Side-chain swaps in a nanobody against FadA

Our target was the adhesion protein FadA from an unclassified Fusobacterium: MKKVLVVLFATLLVSQVYASQDITAEFQDLDAQYQQLVNEENARFEEEKVNCQLAEQKIVQLNEAIATVKEKIANASIERENRYFKDDFDALTKKYKEYLGKLEQSLAVNEGIVSDFQKISAVRGNQN

Our starting nanobody, numbered straight along its chain, was: DVQLVESGGGSVQAGGSLRLSCAASGRTGFLHTLAWFRQAPGKEREFVVAIDNILDSTSYADSVKGRFTISVDNAKDTVYLQMNSLKPEDTAVYYCAADLKFSSDYEGLAYWGLGTQVTVSS

Modelled complex:
């Protein structure tokens, strides 16, 4: 009776030690995986921040170009009425309007990039 | 005014690659239109490629499509020409050209470099 109790008690202790070692190793591995994801999330955020900064610079350039092209269209509309080259001014106006459409589409894309990043940035600021 | 300085030219065997650079300095505004031209001995200067640096849209001469790639680094005010699968017919002096304004008249761009020699041996 006493020998059987000692063997059962030693077997239980060894089992608890192995289970504790397995849990500790598993926790350390999960903690490492968690930290890797945090690092990857932070790295991705910094990439998107740079992309947002580039988009903001492009928006400035696009707004300047749009204003210039709109002025050229307005001037061409005036010049065609008082010029010998009416058809040429009309053809140039068509090219400016096509280019303006491309600028406005690019502007919308870049404004979307900035808007999307502002939403992500606001969420992270609330967590800090 | 804007000054353009090309570099990266040299000699290479047919099938090889070269990367040309064009550094812009002295500019007072954004370079809207950027282009590369080339001139072989005894020939007229010919268009190679242009980029609209606002829209990032490109136009390549048929003779270089699929082999050459233009790119821009606005932080460094530098335009690049990556030349792959080079042929002896690509032997020329390569010129960088730019303008602060939109232009579809690439021959009439405001600023031009002095050129860099590219030689492709058979």

Every structure and every effect on binding that follows was predicted by computer, and none was measured.

Mutant 1. With I54L, F102L and A110D, the nanobody's predicted grip on the target was tighter than before. In CDR2, I54 had rested against the target's L62 and made a backbone hydrogen bond to its K58. Leucine, which branches farther from the backbone, reached the target's Q61, L62 and L103, and the hydrogen bond moved to S106. In CDR3, L102 kept phenylalanine's contact with the target's Y99 and added A65, while D110 made no lasting contact. Elsewhere, the binder's F30 gained the target's K58, and its D52 stopped packing against Y99. Broader nonpolar contact may explain the gain, though we cannot credit any one swap. We carried all three forward.

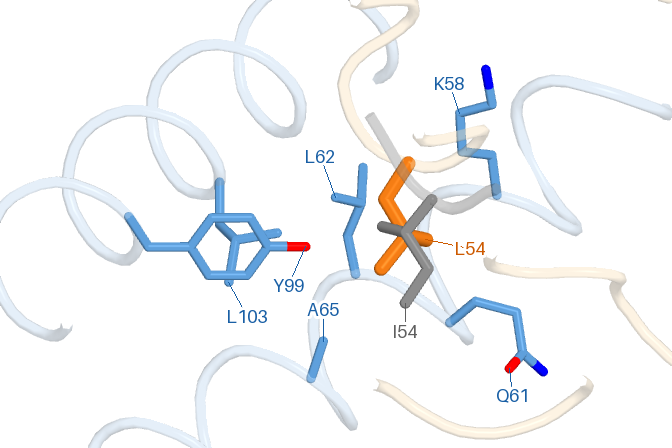
I54L among the target's K58, Q61, L62, A65, Y99 and L103, with the old side chain gray, the new one orange and the target's residues blue. The close-ups each come from a single predicted structure, whose polar contacts are dashed; the description keeps to bonds found in a majority of the models.

Mutant 2. When we introduced F30I, D56K and L102I into that design, we saw much looser predicted binding. The binder's F30, in CDR1, had lain against the target's K58 and Q61, and its L102 against A65 and Y99. Now the nanobody could not be placed with confidence. Its D56, in CDR2, had formed a salt bridge with the target's K58, so lysine there may have turned attraction into repulsion, but the swaps were not separated.

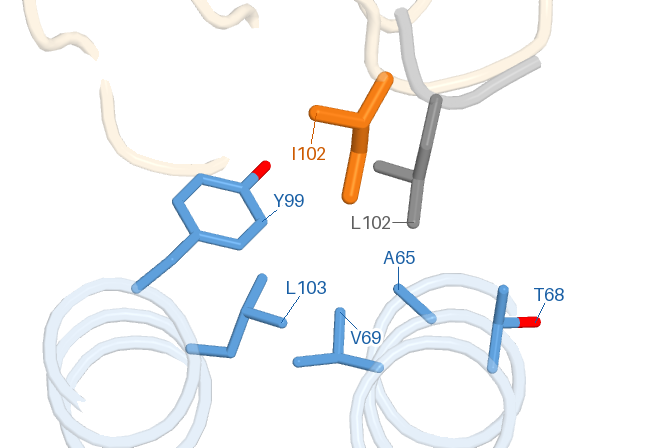
L102I, laid onto the earlier design's pose, beside the target's A65, T68, V69, Y99 and L103.

Mutant 3. In the presence of F30R and L55Y, predicted binding appeared greatly diminished relative to the best design so far, still mutant 1. No reliable pose emerged. The binder's L55, in CDR2, had nestled among the target's Y99, K102 and L103, where a tyrosine ring may be too bulky. Arginine at 30 would also have brought positive charge close to the target's K58.

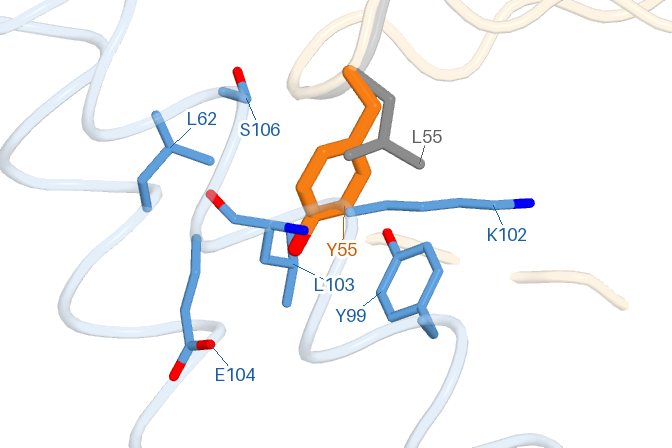
L55Y, superimposed on the earlier design's pose, with the target's L62, Y99, K102, L103, E104 and S106.

Mutant 4. Following N53T, L54V and L102R, predicted binding was sharply reduced, and the pose became uncertain. The binder's N53, in CDR2, had hydrogen-bonded through the backbone to the target's K58, and a branched threonine might have disturbed that loop. Valine shortened the side chain that had reached the target's L62 and L103, while arginine put a charge where leucine had met A65 and Y99. Any of these could have contributed.

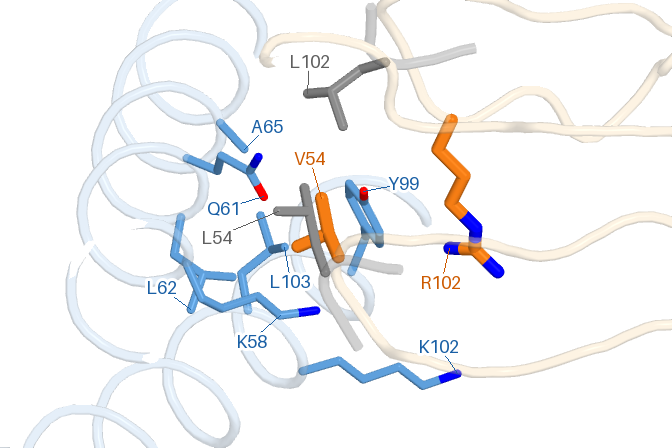
L54V and L102R with the target's K58, Q61, L62, A65, Y99, K102 and L103.

Mutant 5. The computed binding call for N53Y, L54I and L55R was a large loss, with no dependable placement on the target. Isoleucine at 54 had been compatible with a pose in the starting design, so suspicion falls more on its neighbors. Tyrosine added bulk at the backbone link to the target's K58, and arginine replaced a nonpolar contact with a positive charge beside the target's K102.

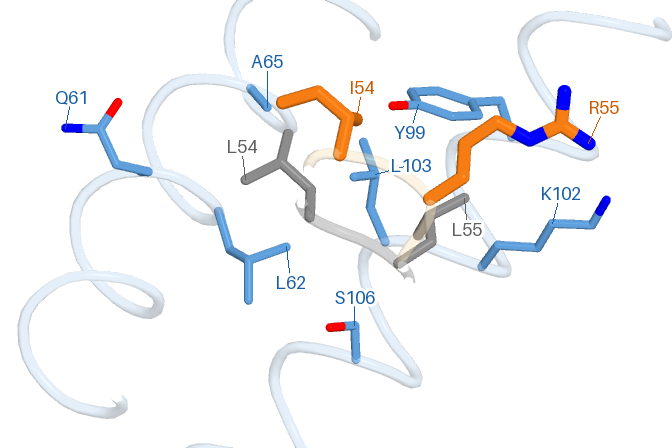
L54I and L55R, overlaid on the earlier design's pose, near the target's Q61, L62, A65, Y99, K102, L103 and S106.

Mutant 6. The modelled grip of the F30Q, N53E and L54Y mutant was looser than that of the best design so far. Here we had a pose to read. The binder's Q30 touched and hydrogen-bonded to the target's Q61 but let go of K58. E53 preserved the backbone bond to the target's K58, and the binder's D52 packed against Y99 again. Y54 lay on the target's Q61 and A65, giving up L62, L103 and the bond to S106. The new contacts apparently did not repay the lost ones.

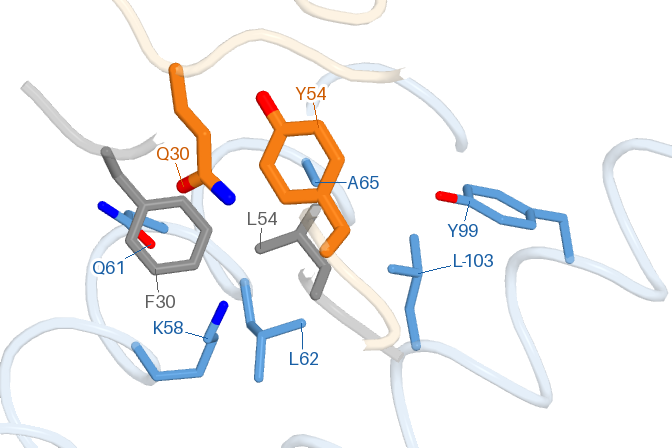
L54Y and F30Q with the target's K58, Q61, L62, A65, Y99 and L103.

Mutant 7. When we introduced F30L, N53F and L54R, the prediction was for far looser binding, without a trustworthy pose. The binder's positions 30 and 53 had both engaged the target's K58, and its L54 had covered the target's L62 and L103. Arginine would be a poor chemical match for those leucines, although the other two swaps may have shared the cost.

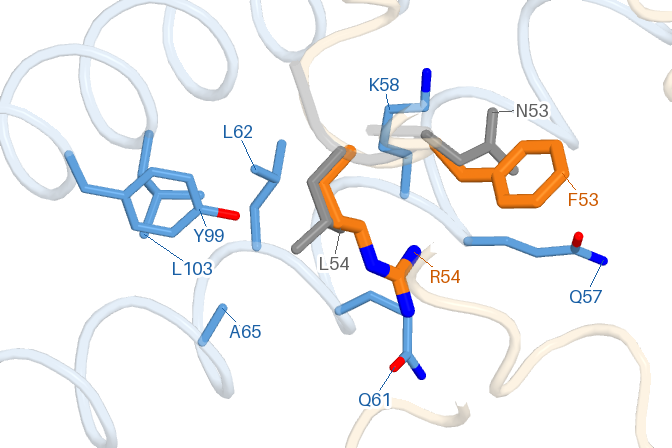
L54R and N53F, placed on the earlier design's pose, with the target's Q57, K58, Q61, L62, A65, Y99 and L103.

Mutant 8. In the presence of F30L alone, modelled binding appeared diminished. Leucine kept the target's K58 and Q61, and even added Q57 and a backbone hydrogen bond to Q61. But the binder's L54 lost the target's Q61, and its L102 lost A65. Perhaps the phenylalanine ring had helped seat the other loops. This loss was milder than mutant 7's, suggesting that the swaps at 53 or 54 had done further harm there.

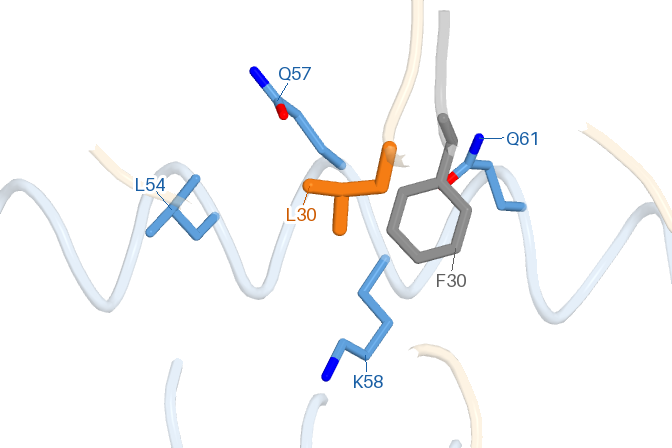
F30L beside the target's L54, Q57, K58 and Q61.

Mutant 9. Following N53T and L54P, computed binding was greatly reduced, and no convincing pose remained. These binder positions had made backbone hydrogen bonds to the target's K58 and S106. Proline restricts the backbone, lacks an amide hydrogen and has less reach than leucine, so it may have upset both loop shape and packing. Threonine's own effect remained unknown.

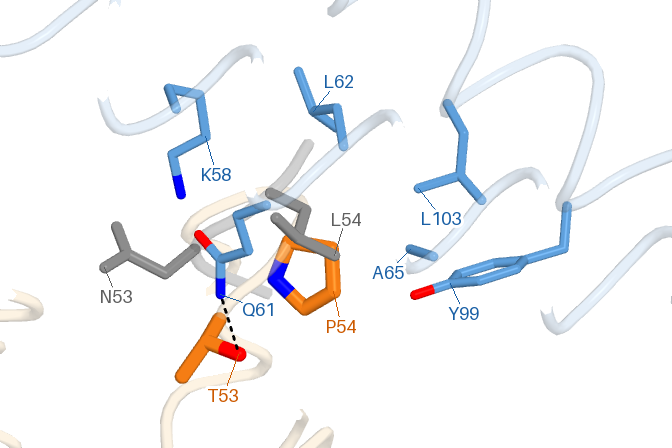
L54P and N53T with the target's K58, Q61, L62, A65, Y99 and L103.

Mutant 10. The predicted call for D56M and L102Q was a heavy loss, again with an unresolved pose. Methionine could not make aspartate's salt bridge to the target's K58, and glutamine put a polar group where leucine had met the target's A65 and Y99. As in mutant 2, binder positions 56 and 102 changed together, so we could not divide the blame.

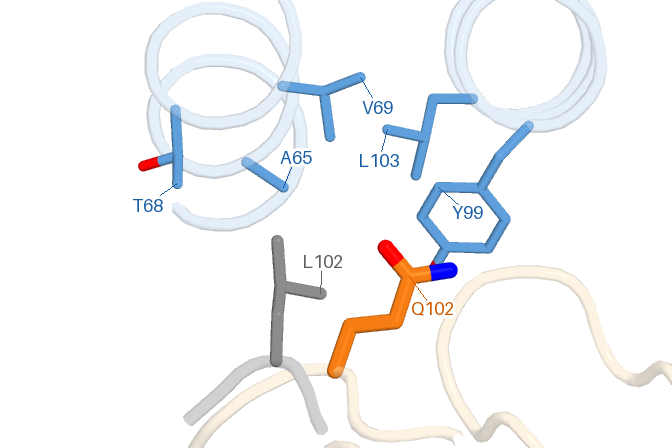
L102Q, laid over the earlier design's pose, with the target's A65, T68, V69, Y99 and L103.

Mutant 11. With D52S and N53L, the expected grip was far looser than before, and the nanobody found no clear seat. The binder's D52, in CDR2, had hydrogen-bonded to the target's Y99, which a shorter, uncharged serine might not manage. Leucine, meanwhile, removed a polar side chain at the backbone link to the target's K58. Mutant 1 remained the best design so far.

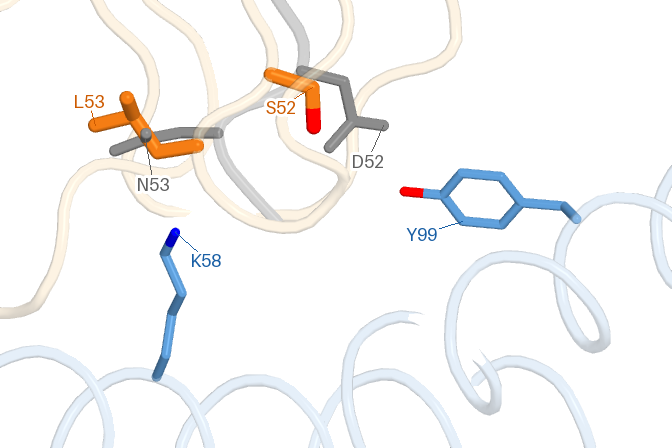
N53L and D52S with the target's K58 and Y99.

Mutant 12. When we introduced S103L, we saw tighter predicted binding. This CDR3 serine had made no persistent contact, whereas leucine settled against the target's Y96 and Y99. Tyrosine rings offer broad surfaces for a nonpolar side chain, which may have helped, even as the binder's F30 lost the target's K58. We kept this swap, making it part of the best design so far.

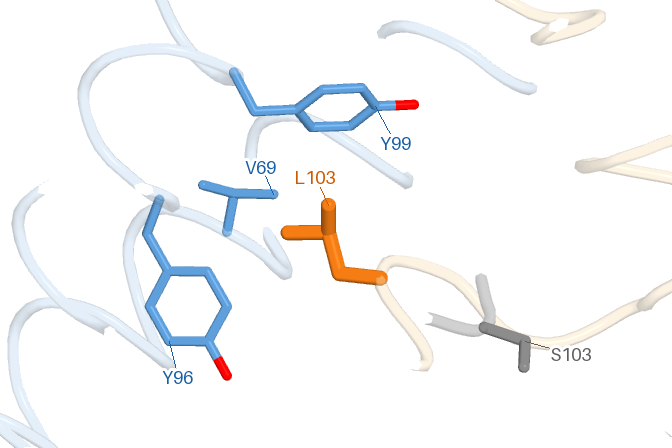
S103L beside the target's V69, Y96 and Y99.

Mutant 13. In the presence of L55V and L100K, predicted binding appeared enhanced over mutant 12. The smaller valine touched the same target residues as leucine had, Y99, K102 and L103. The binder's position 100, in CDR3, had no stable contact before or after. The contacts therefore did not explain the gain or tell us which swap produced it. We carried both forward.

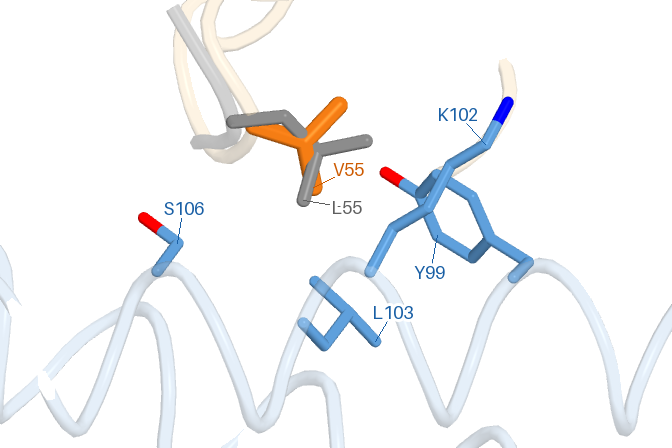
L55V among the target's Y99, K102, L103 and S106.

Mutant 14. Following L103P in the binder, computed binding was essentially unaltered from mutant 13. Proline only grazed the target's Y99, where leucine had rested on both Y96 and Y99. So that packing seemed dispensable in this background, and it may not have been the whole reason for mutant 12's gain. We stayed with leucine.

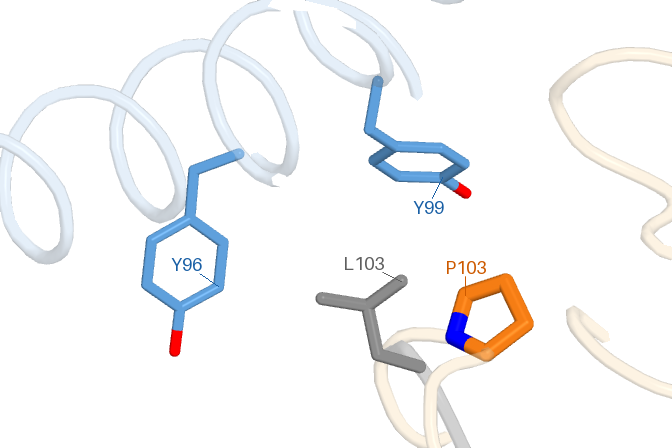
The binder's L103P beside the target's Y96 and Y99.

Mutant 15. The modelled call for the binder swaps L102G and L103Q was no appreciable change. By now L102 had been lying against the target's A65 and T68, and L103 against its Y96 and Y99. Neither replacement held a contact, but the binder's H32, in CDR1, regained a hydrogen bond to the target's Y99 and may have compensated. This tolerance hinted that losing D56 had mattered in mutants 2 and 10, although the background differed. We adopted neither swap.

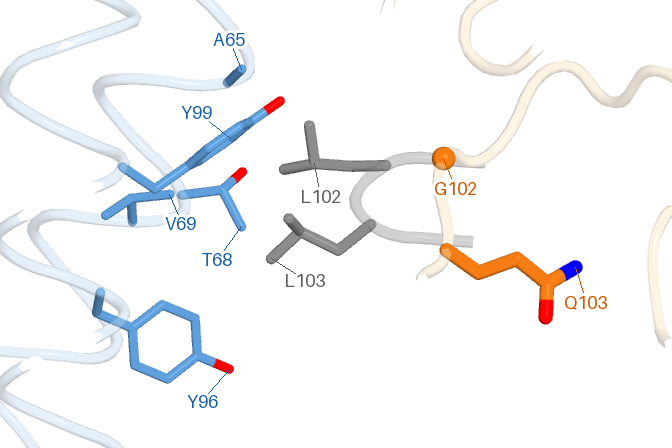
L102G and L103Q with the target's A65, T68, V69, Y96 and Y99.

Mutant 16. The V55F mutant's predicted grip was much looser than that of the best design so far, with no credible pose. Valine had fitted among the target's Y99, K102 and L103. Phenylalanine is also nonpolar, so size or shape was the likely problem. That reading fits this binder position throughout: leucine and valine were accommodated, while mutants with tyrosine, arginine or phenylalanine lost the pose.

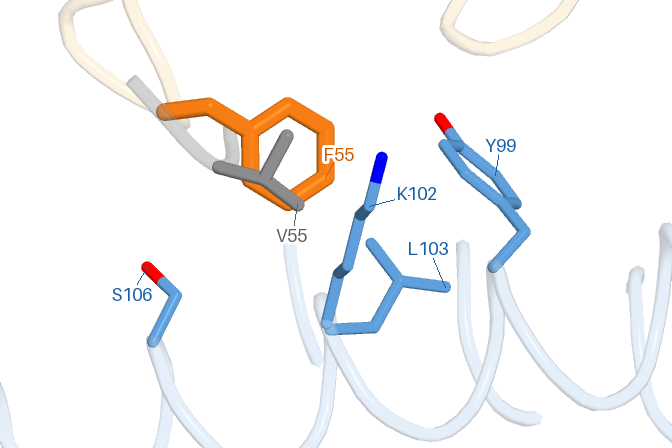
V55F, set onto the earlier design's pose, with the target's Y99, K102, L103 and S106.

The best design overall was mutant 13, carrying I54L, L55V, L100K, F102L, S103L and A110D. It was predicted to bind far better than the start, with moderate confidence in its interface.

Its sequence was: DVQLVESGGGSVQAGGSLRLSCAASGRTGFLHTLAWFRQAPGKEREFVVAIDNLVDSTSYADSVKGRFTISVDNAKDTVYLQMNSLKPEDTAVYYCAADKKLLSDYEGLDYWGLGTQVTVSS

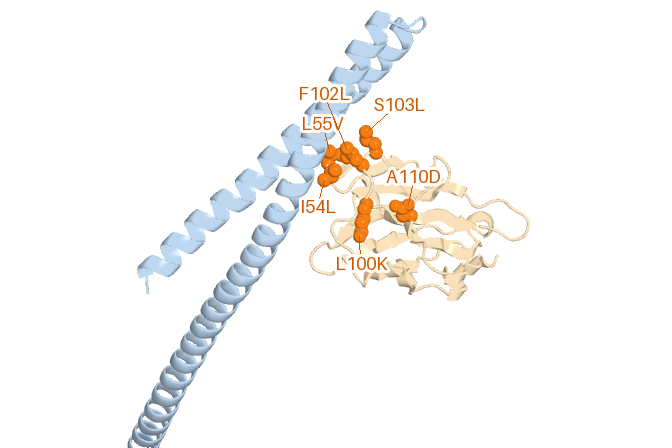
The whole final complex, with the target pale blue, the binder pale orange and the side chains that differ from the start as orange spheres.

So what does this helical surface of FadA want from a binder? The predictions favored a compact nonpolar core in CDR2: leucine at binder position 54 against the target's Q61, L62 and L103, with a backbone bond to S106, and valine or leucine at 55 against its Y99, K102 and L103. Around that core, they favored keeping the binder's D52 bonded to the target's Y99, and its N53 backbone and acidic D56 engaged with K58, though none of these was tested alone. Phenylalanine was preferred at binder position 30, against the target's Q61. The CDR3 leucines at 102 and 103 covered the target's A65, T68, Y96 and Y99, but seemed more replaceable. Above all, the predictions argued against a bulky side chain at 55 and, less directly, against removing the negative charge at 56 or putting arginine or proline at 54.